Antibody variants against a bacterial DUF4258 domain-containing protein

The surface this antibody covers is mostly helical, with neighbouring loops and strands completing the site. It mixes nonpolar side chains with polar and charged ones, and belongs to a bacterial DUF4258 domain-containing protein, of which the sequence below may be a single domain. The binder is an Fv, a pair of heavy and light variable domains.

Target sequence: MNTRHAEIRAQQRGIPPMVEQLLDLYGQEEYDGRGAITLYLNKNSIRNMERDLGRRAVSRLAEWFDAYKVKTTDGRTITIGHRTRRLRRK

Starting design: VH: EVQLVQSGAEVKKPGSSVKVSCKASGGTFIYYPISWVRQAPGQGLEWMGGILTVLDRINYAQKFQGRVTITADESTSTAYMELSSLRSEDTAVYYCARPNVKEPYVISWGQGTLVTVSS VL: NFMLTQPHSVSESPGKTVTISCTRSSGSIDYDYLYWYQQRPGSAPTTVIYRGTERPSGVPDRFSGSIDSSSNSASLTISGLKTEDEADYYCQSFYGVPVYGVFGGGTKLTVL

Folding the sequences together gives this model.
């Protein structure tokens, strides 16, 4: 197993697949100009989630709001992760 | 590592109901959808429905709408599937399935619960 | 709604290569939500491919997955066939939140 595959699997561990689905549905996209798109949840994303899913559900999802996804323009996942570990620990 | 444990085999009469349990371990229960899938003898896999507790959402395949009820108990990390008005055609192995906690894009399957409907 | 169509059966000799197709009837096939399962007789299914192309831990690299957008299909390829590979194989696509699953009809692989 090469080091890049091990790093991707380690970052994907612990993030429920529904969090990726939320990023795909509600995430703000930012294109890097070099063939990658970053998806993340901003204030507008959270507002839209509250409208569609309800405030109770969104409150229960708050620990995942630092999640992000990077994909190619043709839809292949490059990585899924949290922002830095220090940000998660607050 | 075993992540989904189902209740034991059952023998039922036509017209009755069956309720199968699926106890999940690992991860926080509410974030992982649990699907119910059945397989009649010699037949393929058939999705029946699923529950995602954090969103309070339950979905049923149209074929089973009205006969299947899927519930969950967060305090015991257990999902349930109840199929009513049983017929002989409902004889099948019933599986629960959920994303694997360690490799979340891999699906873990319960061991299966054989339900036999006969007179 | 859409269907996933697989051949009913395939067979091949040990050491050879087999490809099992999975064609989606409508809407574009999606890498992120495409899975392949192996089911041996008397056992629960196990995941052999996820995200269209990825292998779980413990799945040999002779199992590979691919997607062909032009034919709107996925393929499971098993090289260096072994008698232990004799099983039923299912593709599945998920969509929506919560999960909605669609299974292919299944393919019986016989290793002669």
């Amino acid at each position: 197993m090469n080091t890049r595959h091990a790093e991707i699997r380690a970052q994907q561990r612990g993030i429920p697949p529904m969090v990726e689905q939320l990023l795909d549905l509600y995430g703000q996209e930012e294109y890097d100009g070099r063939g990658a798109i970053t998806l993340y949840l901003n204030k507008n994303s959270i507002r839209n989630m509250e409208r569609d899913l309800g405030r109770r559900a969104v409150s229960r999802l708050a620990e995942w709001f630092d999640a992000y996804k990077v994909k190619t323009t043709d839809g292949r996942t490059i990585t899924i992760g949290h922002r830095t570990r220090r940000l998660r620990r607050k | 590592e075993v992540q989904l444990v189902q209740s034991g085999a059952e023998v039922k009469k036509p017209g009755s109901s069956v309720k199968v349990s699926c106890k999940a371990s690992g991860g926080t229960f509410i974030y992982y959808p649990i699907s119910w899938v059945r397989q009649a003898p010699g037949q393929g896999l058939e999705w029946m429905g699923g529950i995602l507790t954090v969103l309070d959402r339950i979905n049923y395949a149209q074929k089973f709408q009205g006969r299947v009820t899927i519930t969950a108990d967060e305090s015991t990390s257990t999902a349930y599937m109840e199929l009513s008005s049983l017929r002989s055609e409902d004889t099948a192995v019933y599986y629960c399935a959920r994303p694997n906690v360690k490799e979340p894009y891999v699906i873990s399957w319960g061991q299966g619960t054989l339900v036999t409907v006969s007179s | 709604n859409f269907m996933l169509t697989q051949p009913h059966s395939v067979s091949e000799s040990p050491g050879k290569t087999v490809t099992i197709s999975c064609t989606r009837s409508s809407g574009s096939i999606d890498y992120d939500y495409l899975y392949w399962y192996q089911q041996r007789p008397g056992s629960a299914p196990t995941t052999v491919i996820y995200r269209g192309t990825e292998r779980p831990s413990g799945v040999p690299d002779r199992f590979s997955g691919s997607i062909d957008s032009s034919s709107n299909s996925a393929s499971l390829t098993i090289s260096g066939l072994k008698t232990e590979d004799e099983a039923d194989y299912y593709c599945q696509s998920f969509y929506g939140v919560p999960v909605y699953g669609v299974f292919g009809g299944g393919t019986k692989l016989t290793v002669l």

The structures and binding outcomes described here come from a predictive model, and none has been measured. Numbering runs sequentially along each chain and follows no antibody scheme. Binder residues are marked heavy or light, and unmarked residues belong to the target. Each design is made from and compared with the working design, the best so far, which at first is the starting design.

Design 1. Heavy L55->M + heavy Y105->F alters two loops. In CDR-H2 the leucine rests on L53, while in CDR-H3 the tyrosine lies against P17, E20 and I80 and hydrogen-bonds to E20. By the model, the pair is less likely to bind, and it is dropped. Methionine reaches L22 and A57 as well as L53, and phenylalanine keeps the packing without the hydrogen bond. The longer side chain at heavy 55 may fit less well, but the two effects cannot be separated.

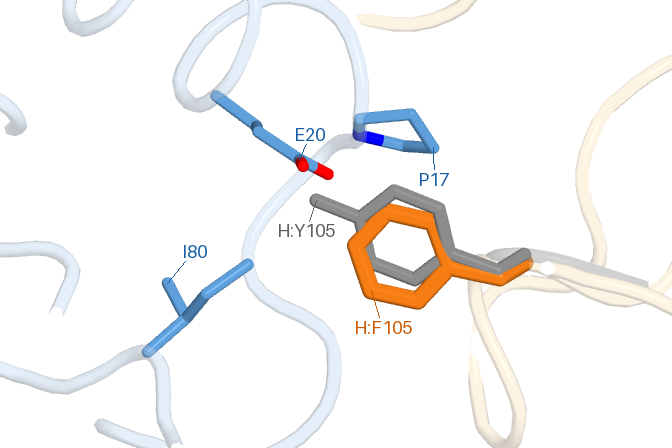
Heavy Y105->F beside P17, E20 and I80, with the old side chain gray, the new one orange and target residues blue. The close-ups each come from a single predicted structure, whose polar contacts are dashed; the text counts only contacts that most of the models share.

Design 2. Light Y33->W enlarges a CDR-L1 ring that touches Q21 and hydrogen-bonds to D24. The prediction hardly moves, so the working design stands. Tryptophan, also a hydrogen bond donor, keeps both interactions and extends to P17 and E20, while light E54 gains a salt bridge with R4. The added contacts bring no evident benefit.

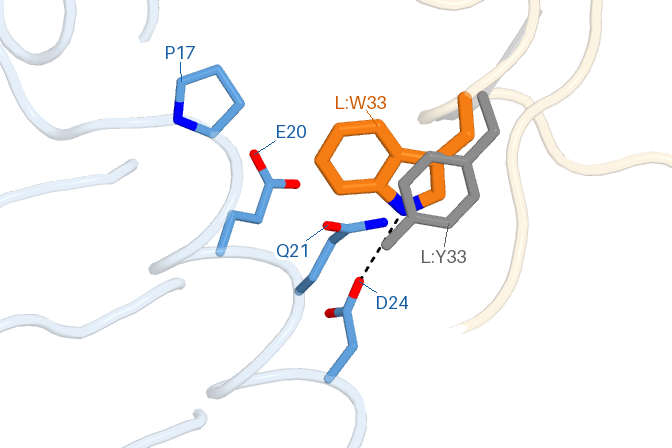
Light Y33->W with target residues P17, E20, Q21 and D24.

Design 3. Heavy K102->D reverses the charge of a CDR-H3 residue that has no lasting contact with the target. Predicted binding is about the same, and lysine stays. The aspartate only grazes R13, probably too marginally for the opposite charges to matter.

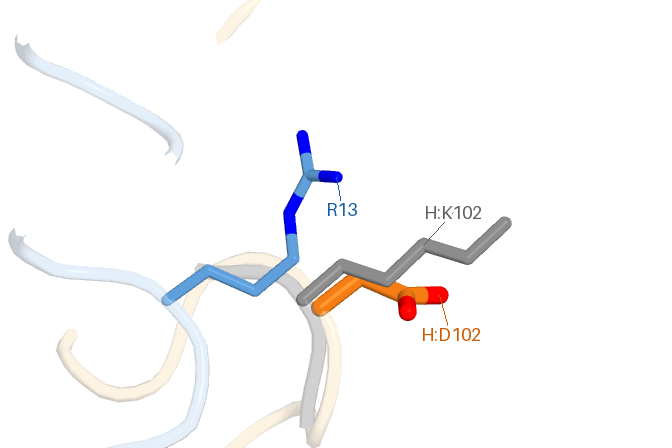
Heavy K102->D with target residue R13.

Design 4. Heavy I58->T + heavy Y105->N changes a CDR-H2 residue without a steady partner, along with the tyrosine on P17, E20 and I80. The model rates this level with the working design, which is retained. Threonine remains out of contact, asparagine merely brushes E20, and light D32 gains a salt bridge with K71. The tyrosine's ring and hydrogen bond therefore seem dispensable here, unless the other changes compensate.

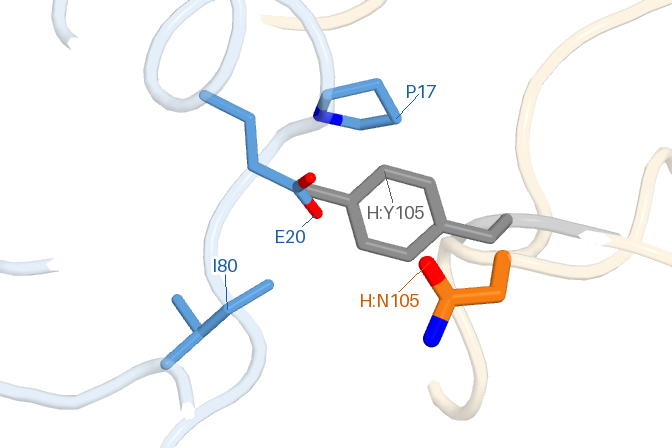
Heavy Y105->N shown with P17, E20 and I80.

Design 5. In heavy P104->Q + light Y33->L, the outgoing CDR-H3 proline sits on P17, and the outgoing tyrosine engages Q21 and D24. There is no clear predicted change, and neither replacement is kept. Glutamine still meets P17, but leucine loses touch with the target and light R51 lets go of T77. These light-chain contacts appear to have some slack.

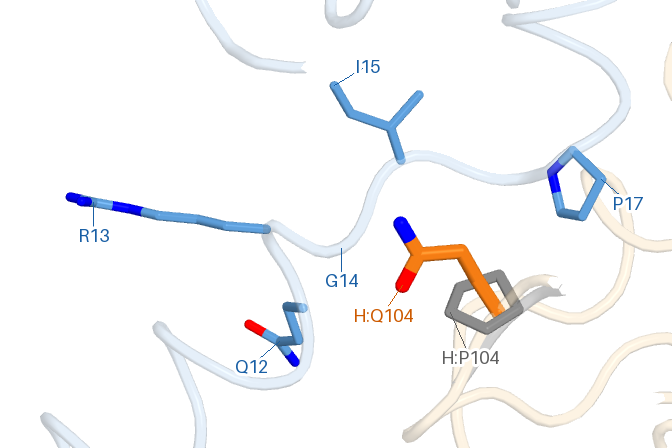
Heavy P104->Q near Q12, R13, G14, I15 and P17.

Design 6. Heavy T28->S + heavy T53->A trims two threonines, the first in CDR-H1 with no stable contact, the second in CDR-H2 just within reach of R60. Binding is about as likely as before, by the model, and both threonines stay. Serine finds no partner, and alanine still skims R60. Elsewhere heavy R57 gains a hydrogen bond to the D52 backbone and heavy Y105 leaves I80. Both replaced side chains seem peripheral.

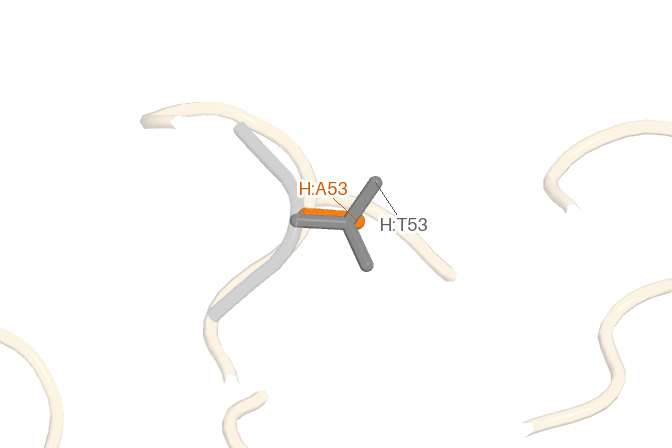
Heavy T53->A, with no target residue near enough to be drawn.

Design 7. Heavy I30->Q puts an amide in CDR-H1 where isoleucine makes glancing contact with R60. The predicted outcome is neutral, leaving the working design unchanged. Glutamine hydrogen-bonds to R60, as does the backbone of heavy T53. Such bonds may do little more than replace those the groups would make with water.

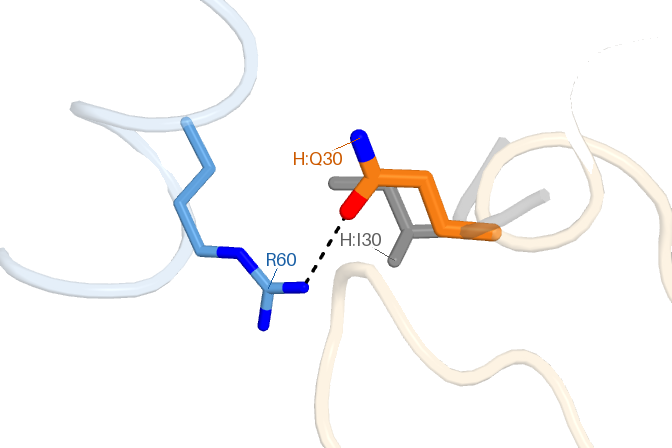
Heavy I30->Q next to target residue R60.

Design 8. Heavy Y31->K replaces a CDR-H1 tyrosine that lies among P16, L61, E63 and W64 and hydrogen-bonds to E63 and the R60 backbone. The predicted loss is large, and lysine is rejected. The model cannot place this binder reliably, so there are no new contacts to read. A flexible, charged side chain is presumably a poor substitute for a ring on this largely nonpolar patch.

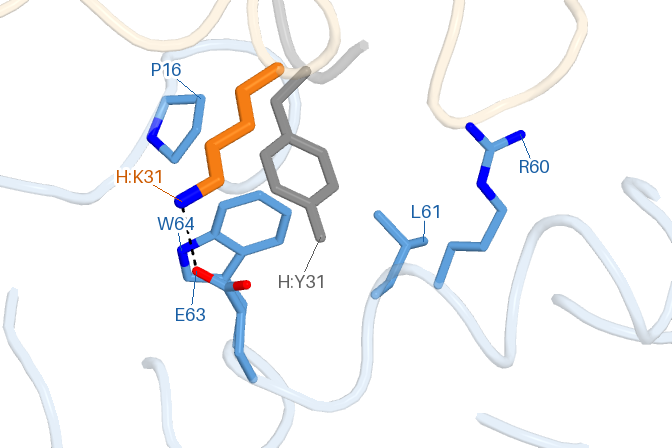
Heavy Y31->K with P16, R60, L61, E63 and W64.

Design 9. Heavy Y31->P exchanges the same tyrosine, with its packing and hydrogen bonds, for a compact nonpolar residue. The model finds this far less likely to bind, so tyrosine remains. Proline touches P16, L61 and W64 but misses E63 and forms neither bond. Heavy V54 picks up M18, heavy P104 picks up G14 and P16, and light R51 loses T77. Nonpolar character alone seems insufficient: proline lacks a broad aromatic face and may also strain the loop.

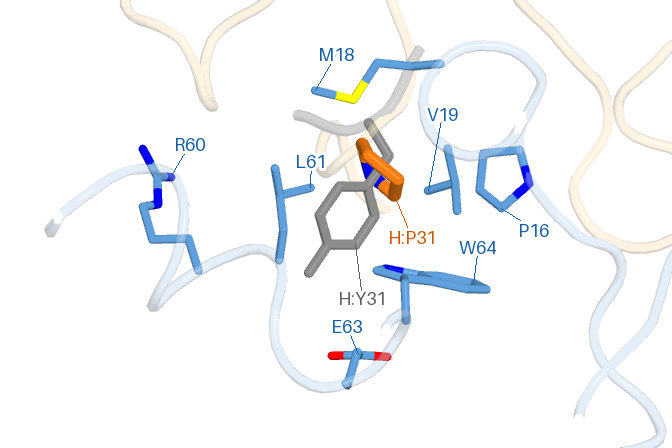
Heavy Y31->P among target residues including P16, M18, L61, E63 and W64.

Design 10. Heavy I30->D + heavy P104->F replaces the isoleucine that grazes R60 and the proline resting on P17. The result is a predicted loss, and the pair is set aside. Aspartate forms a salt bridge with R60, phenylalanine lies on I15 instead of P17, and further contacts appear with R60, L61 and D24. These contacts do not explain the loss, and neither replacement can be singled out.

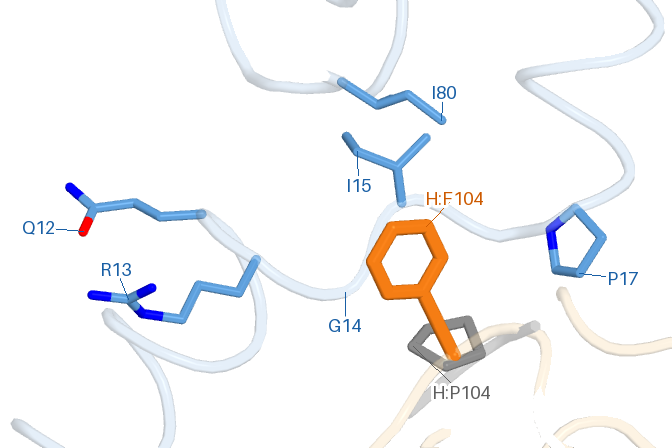
Heavy P104->F with Q12, R13, G14, I15, P17 and I80.

Design 11. Light G96->H adds a side chain in CDR-L3, where glycine offers only a backbone hydrogen bond to Q21. By the model this is more likely to bind, and it becomes the working design. Histidine keeps that bond, settles against P17, M18 and Q21, and hydrogen-bonds to the M18 backbone. The light V97 backbone also bonds to Q21 and heavy R57 to the D52 backbone, while heavy Y105 leaves I80. The gain plausibly comes from covering helix surface that glycine cannot reach.

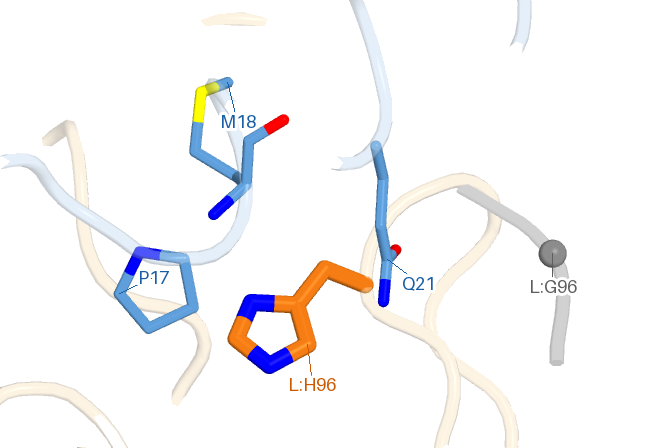
Light G96->H with P17, M18 and Q21, the old binder laid onto the new pose.

Design 12. Heavy Y31->F + light H96->N removes the hydroxyl from the tyrosine bonded to E63 and the R60 backbone, and shrinks the histidine on P17, M18 and Q21. A predicted gain follows, and both replacements are carried forward. Phenylalanine gives up the hydrogen bonds but holds P16, L61, E63 and W64 and adds M18. Asparagine still covers P17 and M18 and keeps the backbone bond to Q21. Neither earns the credit alone, though packing seems to matter more than the surrendered bonds.

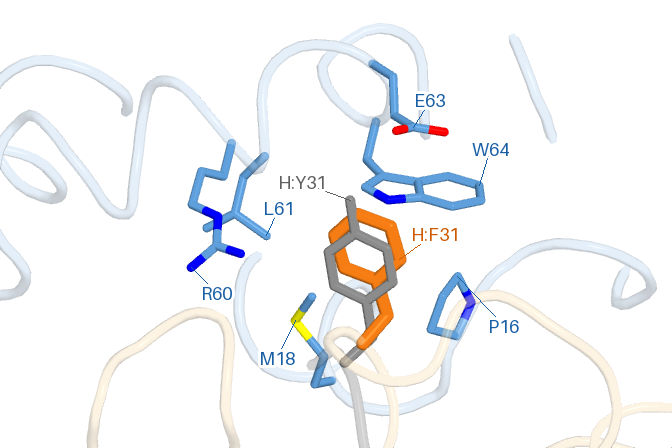
Heavy Y31->F with P16, M18, R60, L61, E63 and W64.

Design 13. Heavy V54->Q places a longer, polar side chain in CDR-H2, where valine leans on R60 and L61. The model predicts a large loss, so valine stays. Glutamine instead touches M18 and hydrogen-bonds to the A57 backbone, and the binder shifts. CDR-L1 gains contacts with D74 and G75, but heavy F31 leaves E63, heavy Y32 leaves P16, and the salt bridge from heavy D56 to target R56 breaks. The site probably cannot take glutamine without displacing its neighbours.

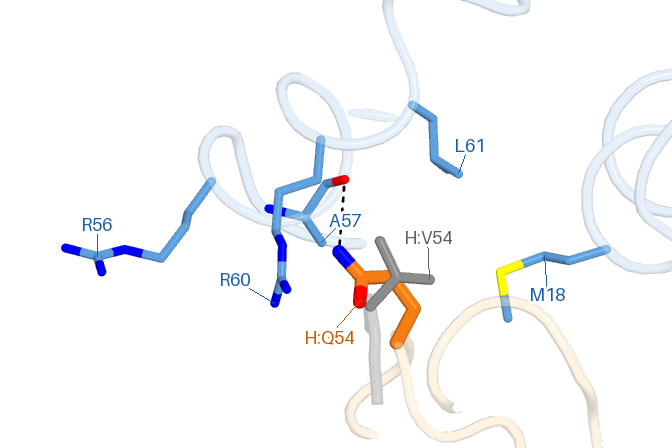
Heavy V54->Q with M18, R56, A57, R60 and L61.

Design 14. Heavy L52->D + light S57->N changes a CDR-H2 leucine lying on M18 and a CDR-L2 serine with no regular partner. This design is much less likely to bind, by the model, and is discarded. No dependable binding geometry emerges. A charge buried beside nonpolar M18 is the likelier cause, although the replacements are not tested separately.

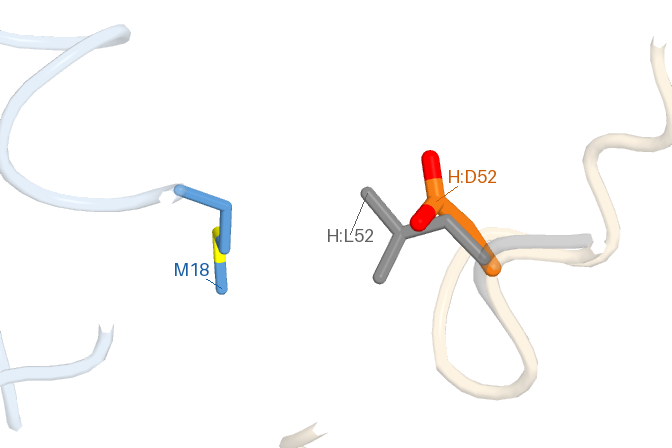
Heavy L52->D beside M18, the variant laid onto the earlier design's pose.

Design 15. Light R55->Y + light S57->E makes CDR-L2 more negative at positions that have no steady target contact in the working design. The prediction is essentially unchanged, and the pair is not adopted. Neither new residue engages the target, which probably explains the tolerance.

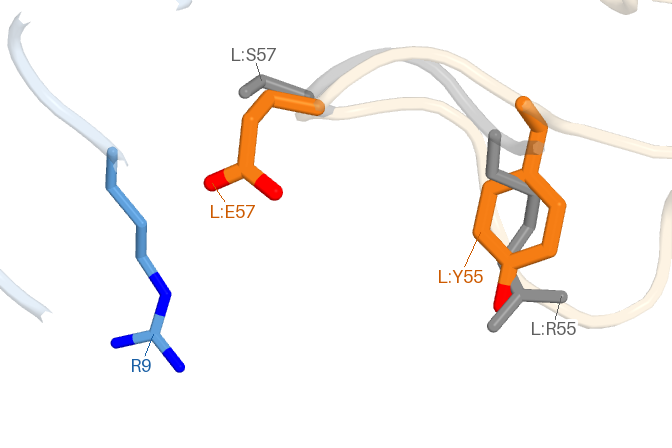
Light R55->Y + light S57->E with target residue R9.

Design 16. Heavy L55->W + heavy Y105->H returns to the leucine on L53 and the tyrosine on P17, E20 and I80. A large predicted loss leaves the working design in place. Tryptophan spreads over M18, L22, L53, A57 and L61, while histidine keeps only the E20 hydrogen bond. Heavy D56 loses its salt bridge with target R56, and light N96 comes off P17 and M18. Since design 4 tolerates losing the tyrosine, bulk at heavy 55 is the stronger suspect, as in design 1, though no variant isolates it.

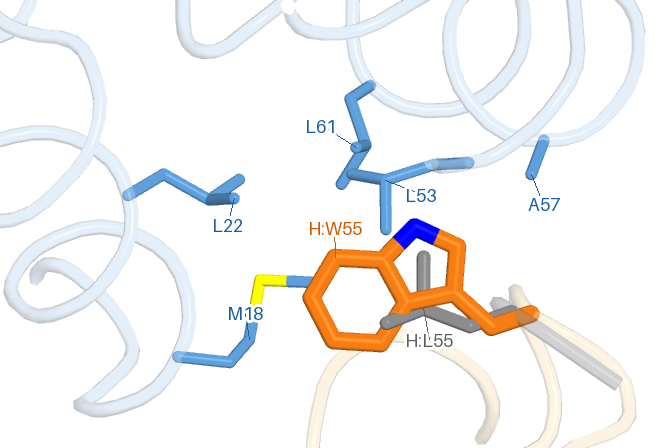
Heavy L55->W with M18, L22, L53, A57 and L61.

Design 17. Light Y95->D + light P98->K brings opposite charges into CDR-L3, where the tyrosine rests against Q21 and the proline has no persistent contact. The model predicts a gain, and both join the working design. Aspartate hydrogen-bonds to Q21, and lysine finds no steady target partner. Heavy I30 now packs against R60, while heavy L52 leaves M18. A carboxylate suits the Q21 amide, but removing proline could also help by relaxing the loop, so the credit belongs to the pair.

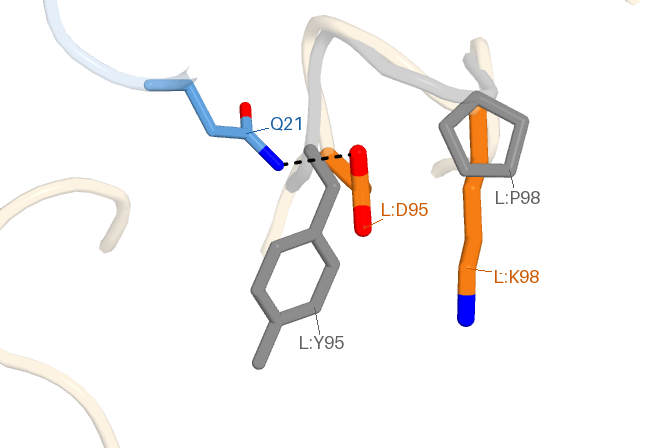
Light Y95->D + light P98->K with target residue Q21.

The best design overall is design 17, which differs from the start by heavy Y31->F + light Y95->D + light G96->N + light P98->K. By the model it is far more likely to bind than the starting design, and its interface is predicted with confidence.

Final design: VH: EVQLVQSGAEVKKPGSSVKVSCKASGGTFIFYPISWVRQAPGQGLEWMGGILTVLDRINYAQKFQGRVTITADESTSTAYMELSSLRSEDTAVYYCARPNVKEPYVISWGQGTLVTVSS VL: NFMLTQPHSVSESPGKTVTISCTRSSGSIDYDYLYWYQQRPGSAPTTVIYRGTERPSGVPDRFSGSIDSSSNSASLTISGLKTEDEADYYCQSFDNVKVYGVFGGGTKLTVL

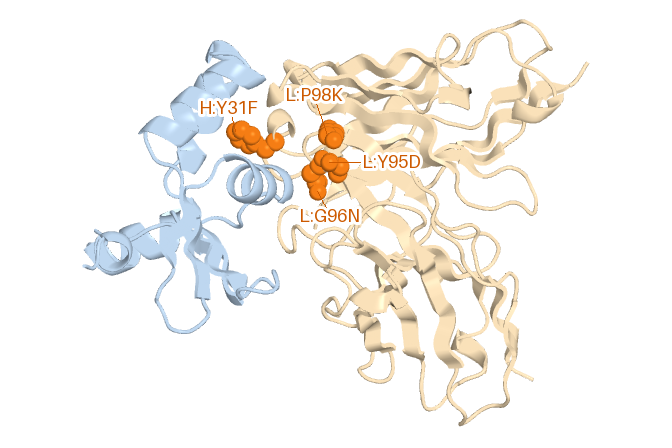
The whole final complex, with the target pale blue, the binder pale orange and side chains that differ from the start as orange spheres.

Against this target, the predictions favor close coverage of the nonpolar surface around P16, P17, M18, L61 and W64. They favor an aromatic ring at heavy 31, with no need for a hydroxyl, and compact nonpolar residues in CDR-H2, namely valine at heavy 54 and probably leucine at heavy 55. At light 96 they prefer a side chain that reaches P17 and M18, such as asparagine or histidine, in a loop that hydrogen-bonds to Q21. Light D95 and light K98 are favored together. Salt bridges from heavy D56 to R56, heavy E74 to R60, light D32 to K69 and light R51 to E20 accompany this packing, though no replacement tests them directly.

The predictions argue against lysine or proline at heavy 31 and glutamine at heavy 54, and, less certainly, against aspartate at heavy 52 or extra bulk at heavy 55. Added contacts alone are a poor guide: the model favors side chains that fit the central patch while leaving the binder seated in place.